# Fitting a minibinder to a Fic family protein

How do you cover a greasy surface that has charges scattered around it? That is the problem at this site on a Fic family protein from *Thomasclavelia ramosa*, where leucines, isoleucines and phenylalanines lie among acidic and basic side chains.

Here is the target: MISGVDLKSAQPWEVDSKIEELLKQWEDSGKTFEDIIKFHAQFENIHPYQDGNGRIGRFIMLKQCVENDLDLILIDDQYSREYKKALYIAQSKKDYTMISDVFKKCQSLLDQKLEFLNETIEYINQNRIEMNKQSM

And here is our starting binder, 83 residues long: MTKKEFIELFNSFSPEMQKKIGIAQPAILQGADDDDDDFSDDDIAIILSFLTKSDKIELAKKFFNFFANQSNLSPEIRRRLLR

Co-folded model of the target and the binder:
Amino acid sequence: MISGVDLKSAQPWEVDSKIEELLKQWEDSGKTFEDIIKFHAQFENIHPYQDGNGRIGRFIMLKQCVENDLDLILIDDQYSREYKKALYIAQSKKDYTMISDVFKKCQSLLDQKLEFLNETIEYINQNRIEMNKQSM
Amino acid sequence: MTKKEFIELFNSFSPEMQKKIGIAQPAILQGADDDDDDFSDDDIAIILSFLTKSDKIELAKKFFNFFANQSNLSPEIRRRLLR
């Protein structure tokens, strides 16, 4: 571990300008998976809210993924510690390799979960059809 | 987020969105007995699988706004984060 490396969050009076700069970088970007990761790490480092920065940052990332036809990134509890470590490395060293790997694992796990749940989703849809017939 | 928080957010949605989510995940609305239980990633994934791209974006914006009211951000920058 490199001794003496500190991550500085933005001061309260710096938050608007830091977010504005981040938004300009995003607007000018190719809006790829890599660009979403960079946005997320910078947003979390700026830390613009008193509470809920992790959840808010992840909801922005959800929106970005949907808008750009990318697989969703939902961080499962089993990757929570690895995600936090990867986020720190991305913020401190601008090395996004680890967080990219974590997010790809999260995307793959979500795909597996949805495939496993597919039978349940089809069952729910069939029950709605039957309930609608009974309501007539 | 907790199930209670999701239900509060759900009540802020348009009637059309409420209908789509209620079709997708009716057990969430019935299972509010344990209001402090977390709303899982699996619950989110199921809801999203029933939504159009436009509705998914609207849902993400609603989640954002629900949690964003305690920010130091100016209203203009907050709106740009949602665009």
């Amino acid at each position: 571990m490199i001794s003496g490396v500190d991550l500085k969050s933005a001061q309260p009076w710096e938050v608007d300008s830091k977010i504005e700069e981040l938004l300009k970088q995003w607007e000018d970007s190719g809006k790829t998976f890599e660009d979403i990761i960079k946005f997320h790490a910078q947003f979390e480092n700026i830390h613009p809210y008193q509470d809920g920065n992790g959840r808010i940052g992840r909801f922005i990332m959800l929106k970005q993924c949907v808008e750009n036809d990318l697989d969703l990134i939902l961080i499962d509890d089993q990757y929570s510690r690895e995600y936090k470590k990867a986020l720190y490395i991305a913020q401190s060293k601008k090395d996004y390799t680890m967080i990219s790997d974590v997010f790809k694992k999260c995307q793959s796990l979500l795909d597996q979960k949805l495939e496993f749940l597919n039978e349940t989703i089809e069952y729910i849809n069939q029950n709605r059809i039957e309930m609608n017939k009974q309501s007539m | 987020m907790t199930k209670k928080e999701f239900i509060e957010l759900f009540n802020s949605f348009s009637p059309e969105m409420q209908k789509k989510i209620g079709i997708a995940q009716p057990a969430i609305l019935q299972g509010a007995d344990d209001d402090d239980d977390d709303f899982s990633d699996d619950d989110i994934a199921i809801i999203l699988s029933f939504l159009t791209k436009s509705d998914k974006i609207e849902l993400a914006k609603k989640f954002f706004n629900f949690f964003a009211n305690q920010s130091n951000l100016s209203p203009e920058i907050r709106r740009r984060l949602l665009r």

The binder meets the target mainly through its fourth, fifth and sixth helices. Each variant adds a few swaps to the best design so far and is judged against it. Every structure and outcome we discuss is a computer prediction, untested by experiment.

## A24→I, A45→V and S74→F

On the binder, A24 has no steady contact, A45 grazes the target's L74, L110 and L114, and S74 hydrogen-bonds to the target's D16.

The variant scores below the start, with no reliable placement on the target. Phenylalanine cannot make serine's side-chain hydrogen bond, and valine may crowd the leucines, but we cannot separate these effects.

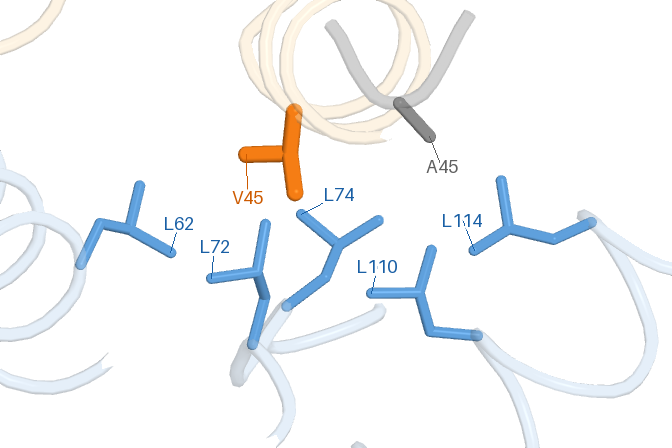
A45→V beside target L74, L110 and L114, with the old side chain gray, the new one orange and target residues blue. Dashes in these pictures mark polar contacts in a single prediction; the text follows the consensus of the predictions, so the two can differ.

## E5→Q, F67→I and R80→V

The binder's E5 forms a salt bridge with target R55, while F67 rests on target R55, I56 and F59. Binder R80 pairs with target E20 and E27 and lies against L23.

This scores far below the start, and its position is uncertain. Removing two charges while shrinking an aromatic side chain probably gives up too much.

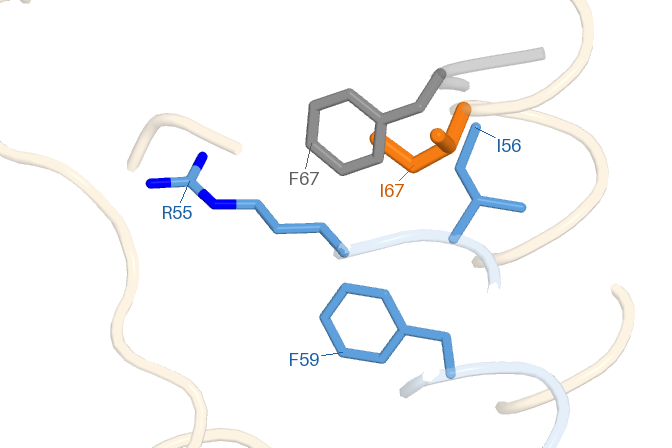
F67→I near target R55, I56 and F59.

## I57→F and F64→W

Both swaps enlarge residues in the binder's fifth helix. I57 touches target K63, V66 and E67, and F64 touches target Y49, I56 and I60.

Again the variant scores far below the start. No dependable complex emerges, perhaps because this face has little room for larger rings.

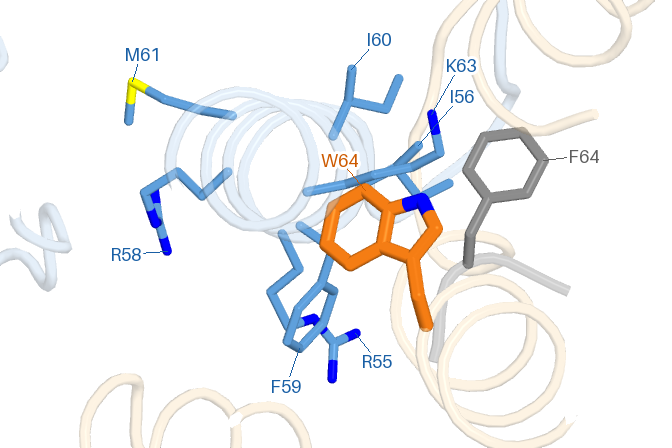
F64→W, laid onto the earlier design's pose, near target I56, F59 and I60.

## R80→M and L81→E

In the sixth helix, binder R80 holds its salt bridges to target E20 and E27, and L81 sits against target I19, L23 and F43.

The pair scores below the start. The binder shifts: M80 takes up target I19, L23, F43 and I60, while E81 makes no lasting contact. That suggests a hydrophobic patch that accepts methionine and turns away a carboxylate.

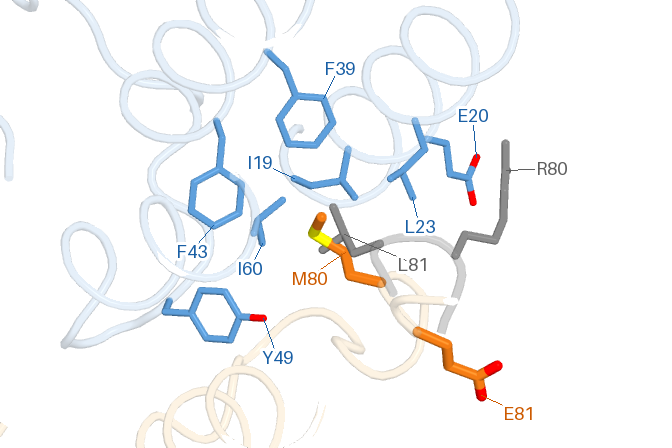
R80→M and L81→E around target I19, L23 and F43.

## F63→H and R83→K

Binder F63 lies on target F59, and the backbone of binder R83 hydrogen-bonds to target K63.

The result scores far below the start, without a trustworthy binding geometry. Lysine keeps the same backbone, so suspicion falls on the polar histidine facing a phenylalanine, though neither swap is tested alone.

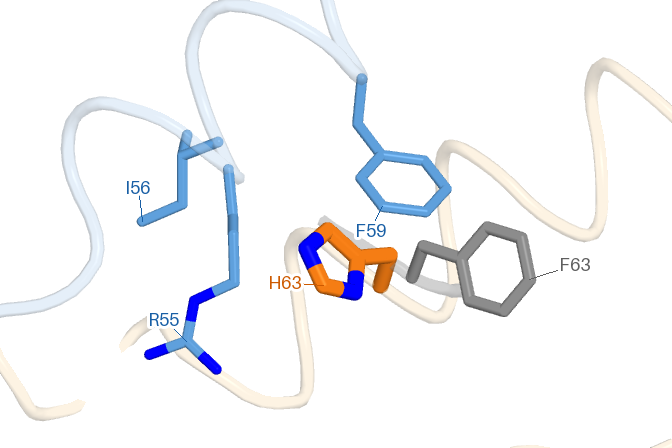
F63→H beside target F59.

## A24→R and A45→P

Binder A24 has no regular partner, and A45, in the fourth helix, just brushes target L74, L110 and L114.

This variant scores far below the start and cannot be placed reliably. Proline lacks the amide hydrogen needed within a helix, so it may distort this one; the arginine's role is unknown.

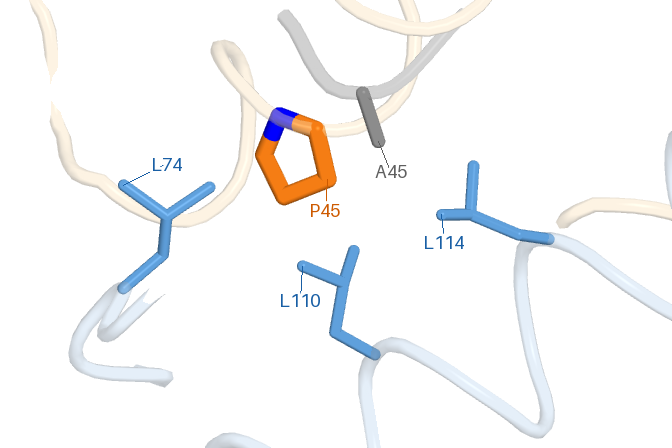
A45→P facing target L74, L110 and L114.

## D42→V and L73→M

Binder D42 both lies against target K113 and forms a salt bridge with it. L73, in a binder loop, touches target V15, I19, P48 and Y49.

The variant scores above the start, and we carry both swaps forward. V42 keeps the contact with K113 without the charge, and M73 settles on target Y49 and I56. Binder L81 also reaches target I60. Flexible methionine may help the sixth helix seat itself, but the credit belongs to the pair.

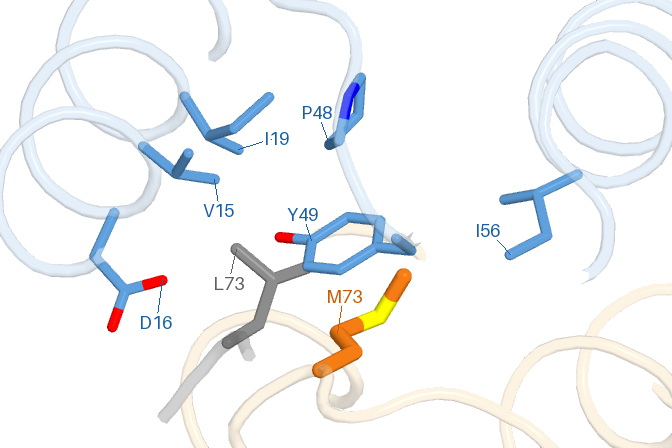
L73→M among target I19, P48, Y49 and I56.

## S71→D, I77→V and L81→M

Binder S71 touches target Y49. I77 covers target D16, I19 and E20, and L81 covers target L23, F43 and I60.

This scores level with the best design so far, so we leave it. D71 stays on Y49, V77 keeps D16 and I19, and M81 meets I19, L23 and F43. The sixth helix remains hydrophobic at both positions, which probably explains the tolerance.

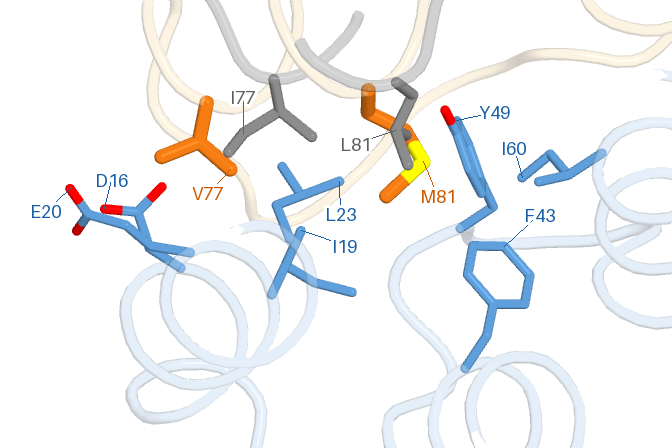
L81→M and I77→V near target D16, I19, L23 and F43.

## R80→K and L82→P

Binder R80 now rests on target L23, and the backbone of L82 hydrogen-bonds to target K63.

The variant scores far below the best design so far, with no convincing placement. Lysine preserves the charge, so proline disturbing the end of the helix is the likelier cause.

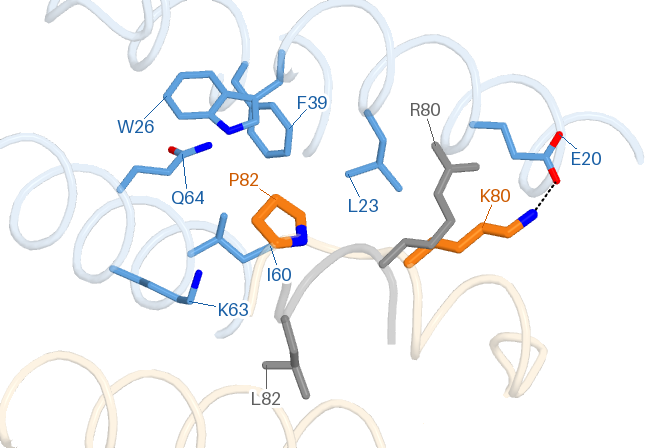
R80→K and L82→P with target E20, L23 and K63.

## K19→Y and R80→V

Binder K19 only skims target S135, while R80 leans on target L23.

These score far below the best design so far and leave the complex uncertain. Both variants with V80 have fared this way, hinting that a short, branched side chain suits the position poorly, though it never appears alone.

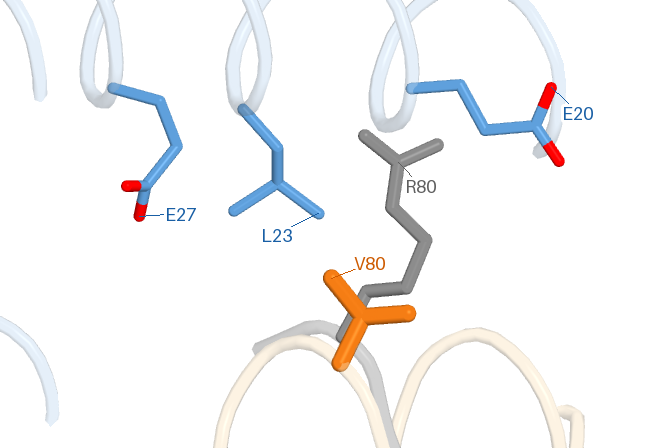
R80→V near target E20, L23 and E27.

## V42→A and F50→N

Binder V42 touches target K113, and F50 spreads over target I121, I124 and N125.

The variant scores about even with the best design so far and is set aside. A42 hardly reaches K113 and N50 has no steady partner, but binder S49 now meets target L114. The ring at position 50 seems dispensable.

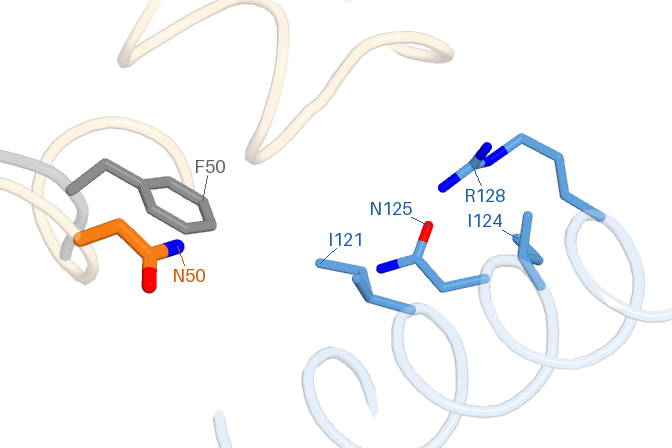
F50→N beside target I121, I124 and N125.

## S49→M and F50→N

Binder S49 makes only glancing contact with target I121, next to F50 on target I121, I124 and N125.

This pair scores above the best design so far, and we keep both. M49 lies against target L114, while N50 again holds nothing steadily. Since N50 brought no gain alongside A42, methionine covering a leucine is the likely benefit.

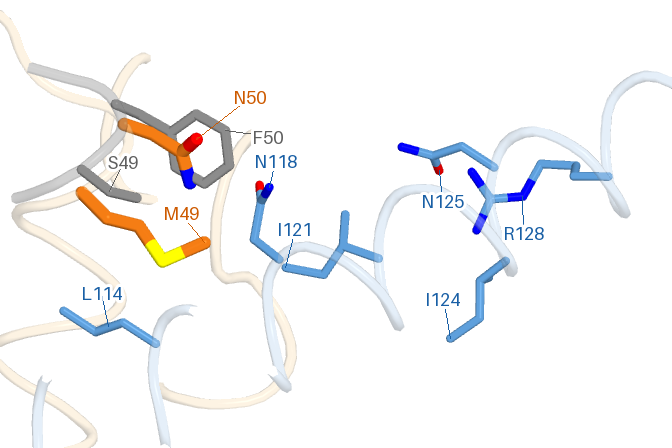
S49→M and F50→N near target L114, I121 and I124.

## L9→V, F63→M and R80→K

Binder L9 has no steady target contact, and F63 rests on target F59. R80 touches target L23 and pairs with E27.

Together they score above the best design so far, and all three go forward. V9 remains off the interface, M63 keeps F59, and K80 forms a salt bridge with target E20. Methionine's adaptable shape or that ion pair may help, despite binder D38 and E76 now sitting near target D77 and E20, respectively. K80's success here also points toward proline as the earlier trouble.

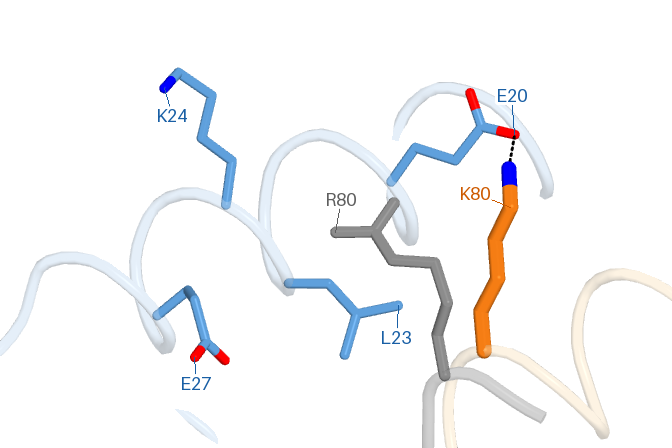
R80→K among target E20, L23 and E27.

## D41→P and I77→M

Binder D41 touches target L74, and I77 touches target D16 and I19.

The variant scores on a par with the best design so far, which stays. P41 meets both L74 and D76 on the target, and M77 keeps isoleucine's partners. Proline is probably tolerated because position 41 lies near the start of its helix.

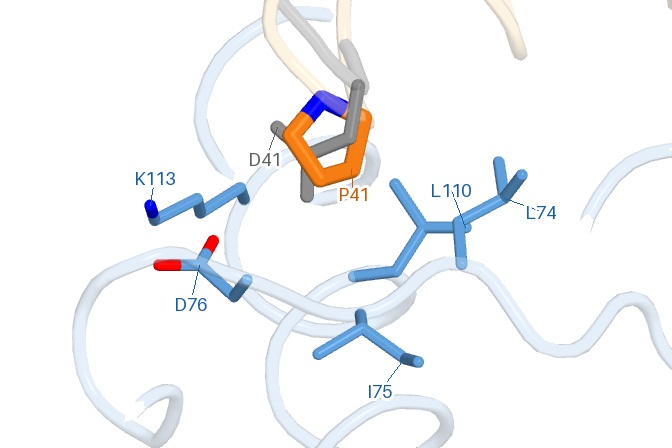
D41→P beside target L74 and D76.

## I57→Y and S71→E

Binder I57 sits on target V66 and E67, and S71 on target Y49.

This combination scores far below the best design so far. Y57 touches target K63 and E67 but leaves V66, E71 moves to target I56, and binder K61 loses target K63. A bulky ring may unseat the fifth helix, or glutamate may sit badly against isoleucine.

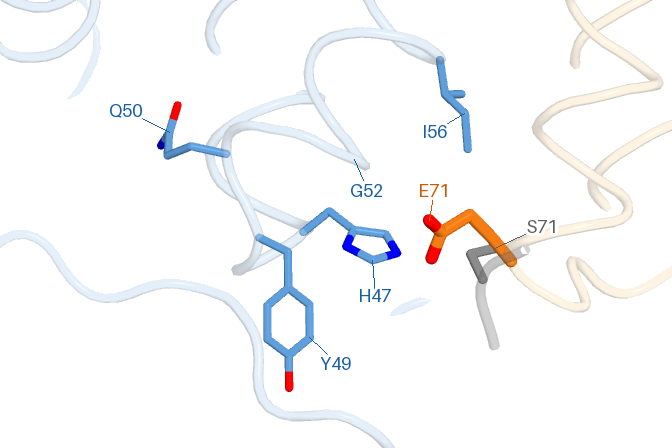
S71→E near target Y49 and I56.

## I57→V and M63→V

Here binder I57, on target V66 and E67, and M63, on target F59, both get shorter.

The variant scores far below the best design so far. V57 scarcely reaches its neighbors, V63 still touches F59, and binder L81 loses target F43. Lost reach could explain this, as could valine's weak preference for helices.

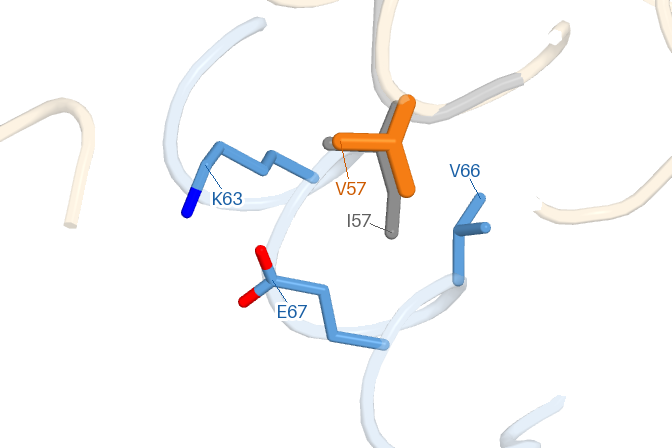
I57→V facing target K63, V66 and E67.

## A24→S, D41→P and N72→G

Binder A24 has no steady contact, D41 touches target L74, and N72 brushes target Y49.

The variant scores much like the best design so far and is not kept. Neither S24 nor G72 holds a contact, and P41 again meets target L74 and D76. These positions appear to contribute little.

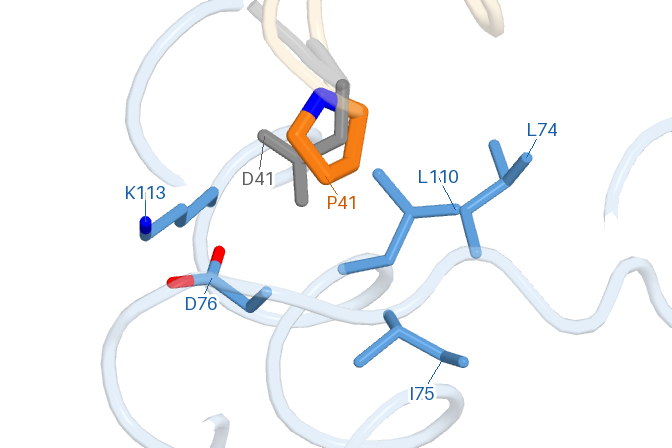
D41→P with target L74, I75 and D76.

## M1→F and L81→P

Binder M1 grazes target R55 and F59, while L81 nestles among target I19, L23, F43 and I60.

The pair scores far below the best design so far. F1 makes fuller contact with R55 and F59, but P81 loses its patch and binder I77 loses target I19. Proline probably both weakens the helix and leaves the patch uncovered.

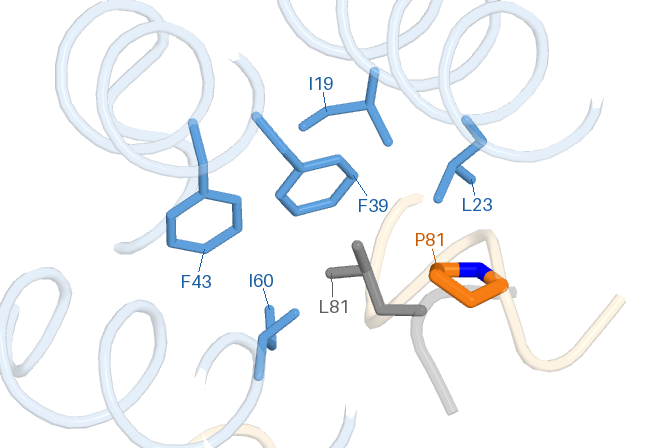
L81→P opposite target I19, L23, F43 and I60.

## D41→W and S71→N

Binder D41 lies on target L74, and S71 on target Y49.

This scores about the same as the best design so far, which stands. W41 reaches target R58, F59 and L74, and N71 reaches target Y49, D51 and I56. Binder A45 loses target L114, which may offset the broader contact.

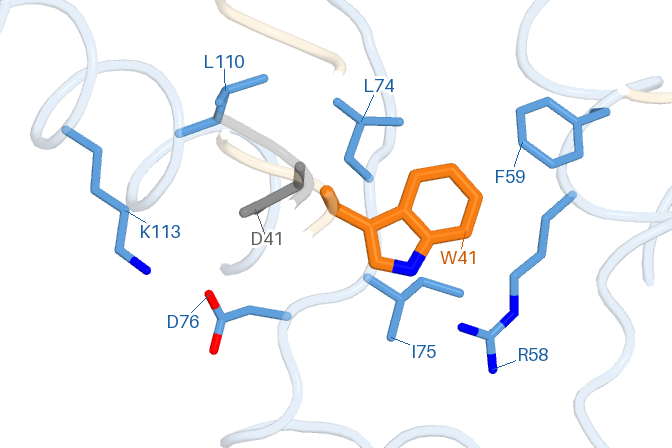
D41→W near target R58, F59 and L74.

## What this target wants

The best design overall carries L9→V, D42→V, S49→M, F50→N, F63→M, L73→M and R80→K. It scores far above the start, with a confidently predicted interface.

Its sequence is: MTKKEFIEVFNSFSPEMQKKIGIAQPAILQGADDDDDDFSDVDIAIILMNLTKSDKIELAKKMFNFFANQSNMSPEIRRKLLR

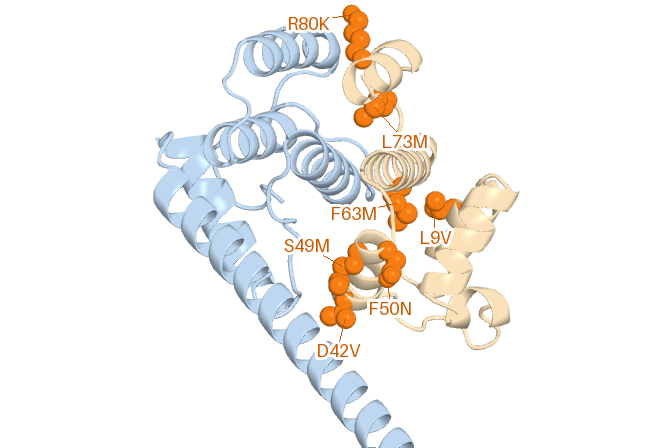
The final complex, with the target pale blue, the binder pale orange and side chains that differ from the start as orange spheres.

The predictions favor a continuous hydrophobic face. On the binder's fourth helix, that means small A45 against target L110 and L114, aliphatic I46 and L48 against target L117 and L62, and M49 on target L114. On the fifth, they favor isoleucine at 57 against target V66, methionine at 63 against target F59, and the original phenylalanines at 64 and 67 over target R55, I56, F59 and I60. Binder M73 covers target Y49 and I56, and position 81 suits leucine or methionine against target I19, L23 and F43.

Around that face, the favored design pairs binder K53 with target D69 and binder K80 with target E20. Binder positions 41, 50 and 77 tolerate some change.

Because swaps came in groups, the warnings are inferences. The predictions disfavor proline at binder positions 45, 81 and 82, a charge at 81, histidine or valine at 63, valine at 80, and either enlarging or shortening I57.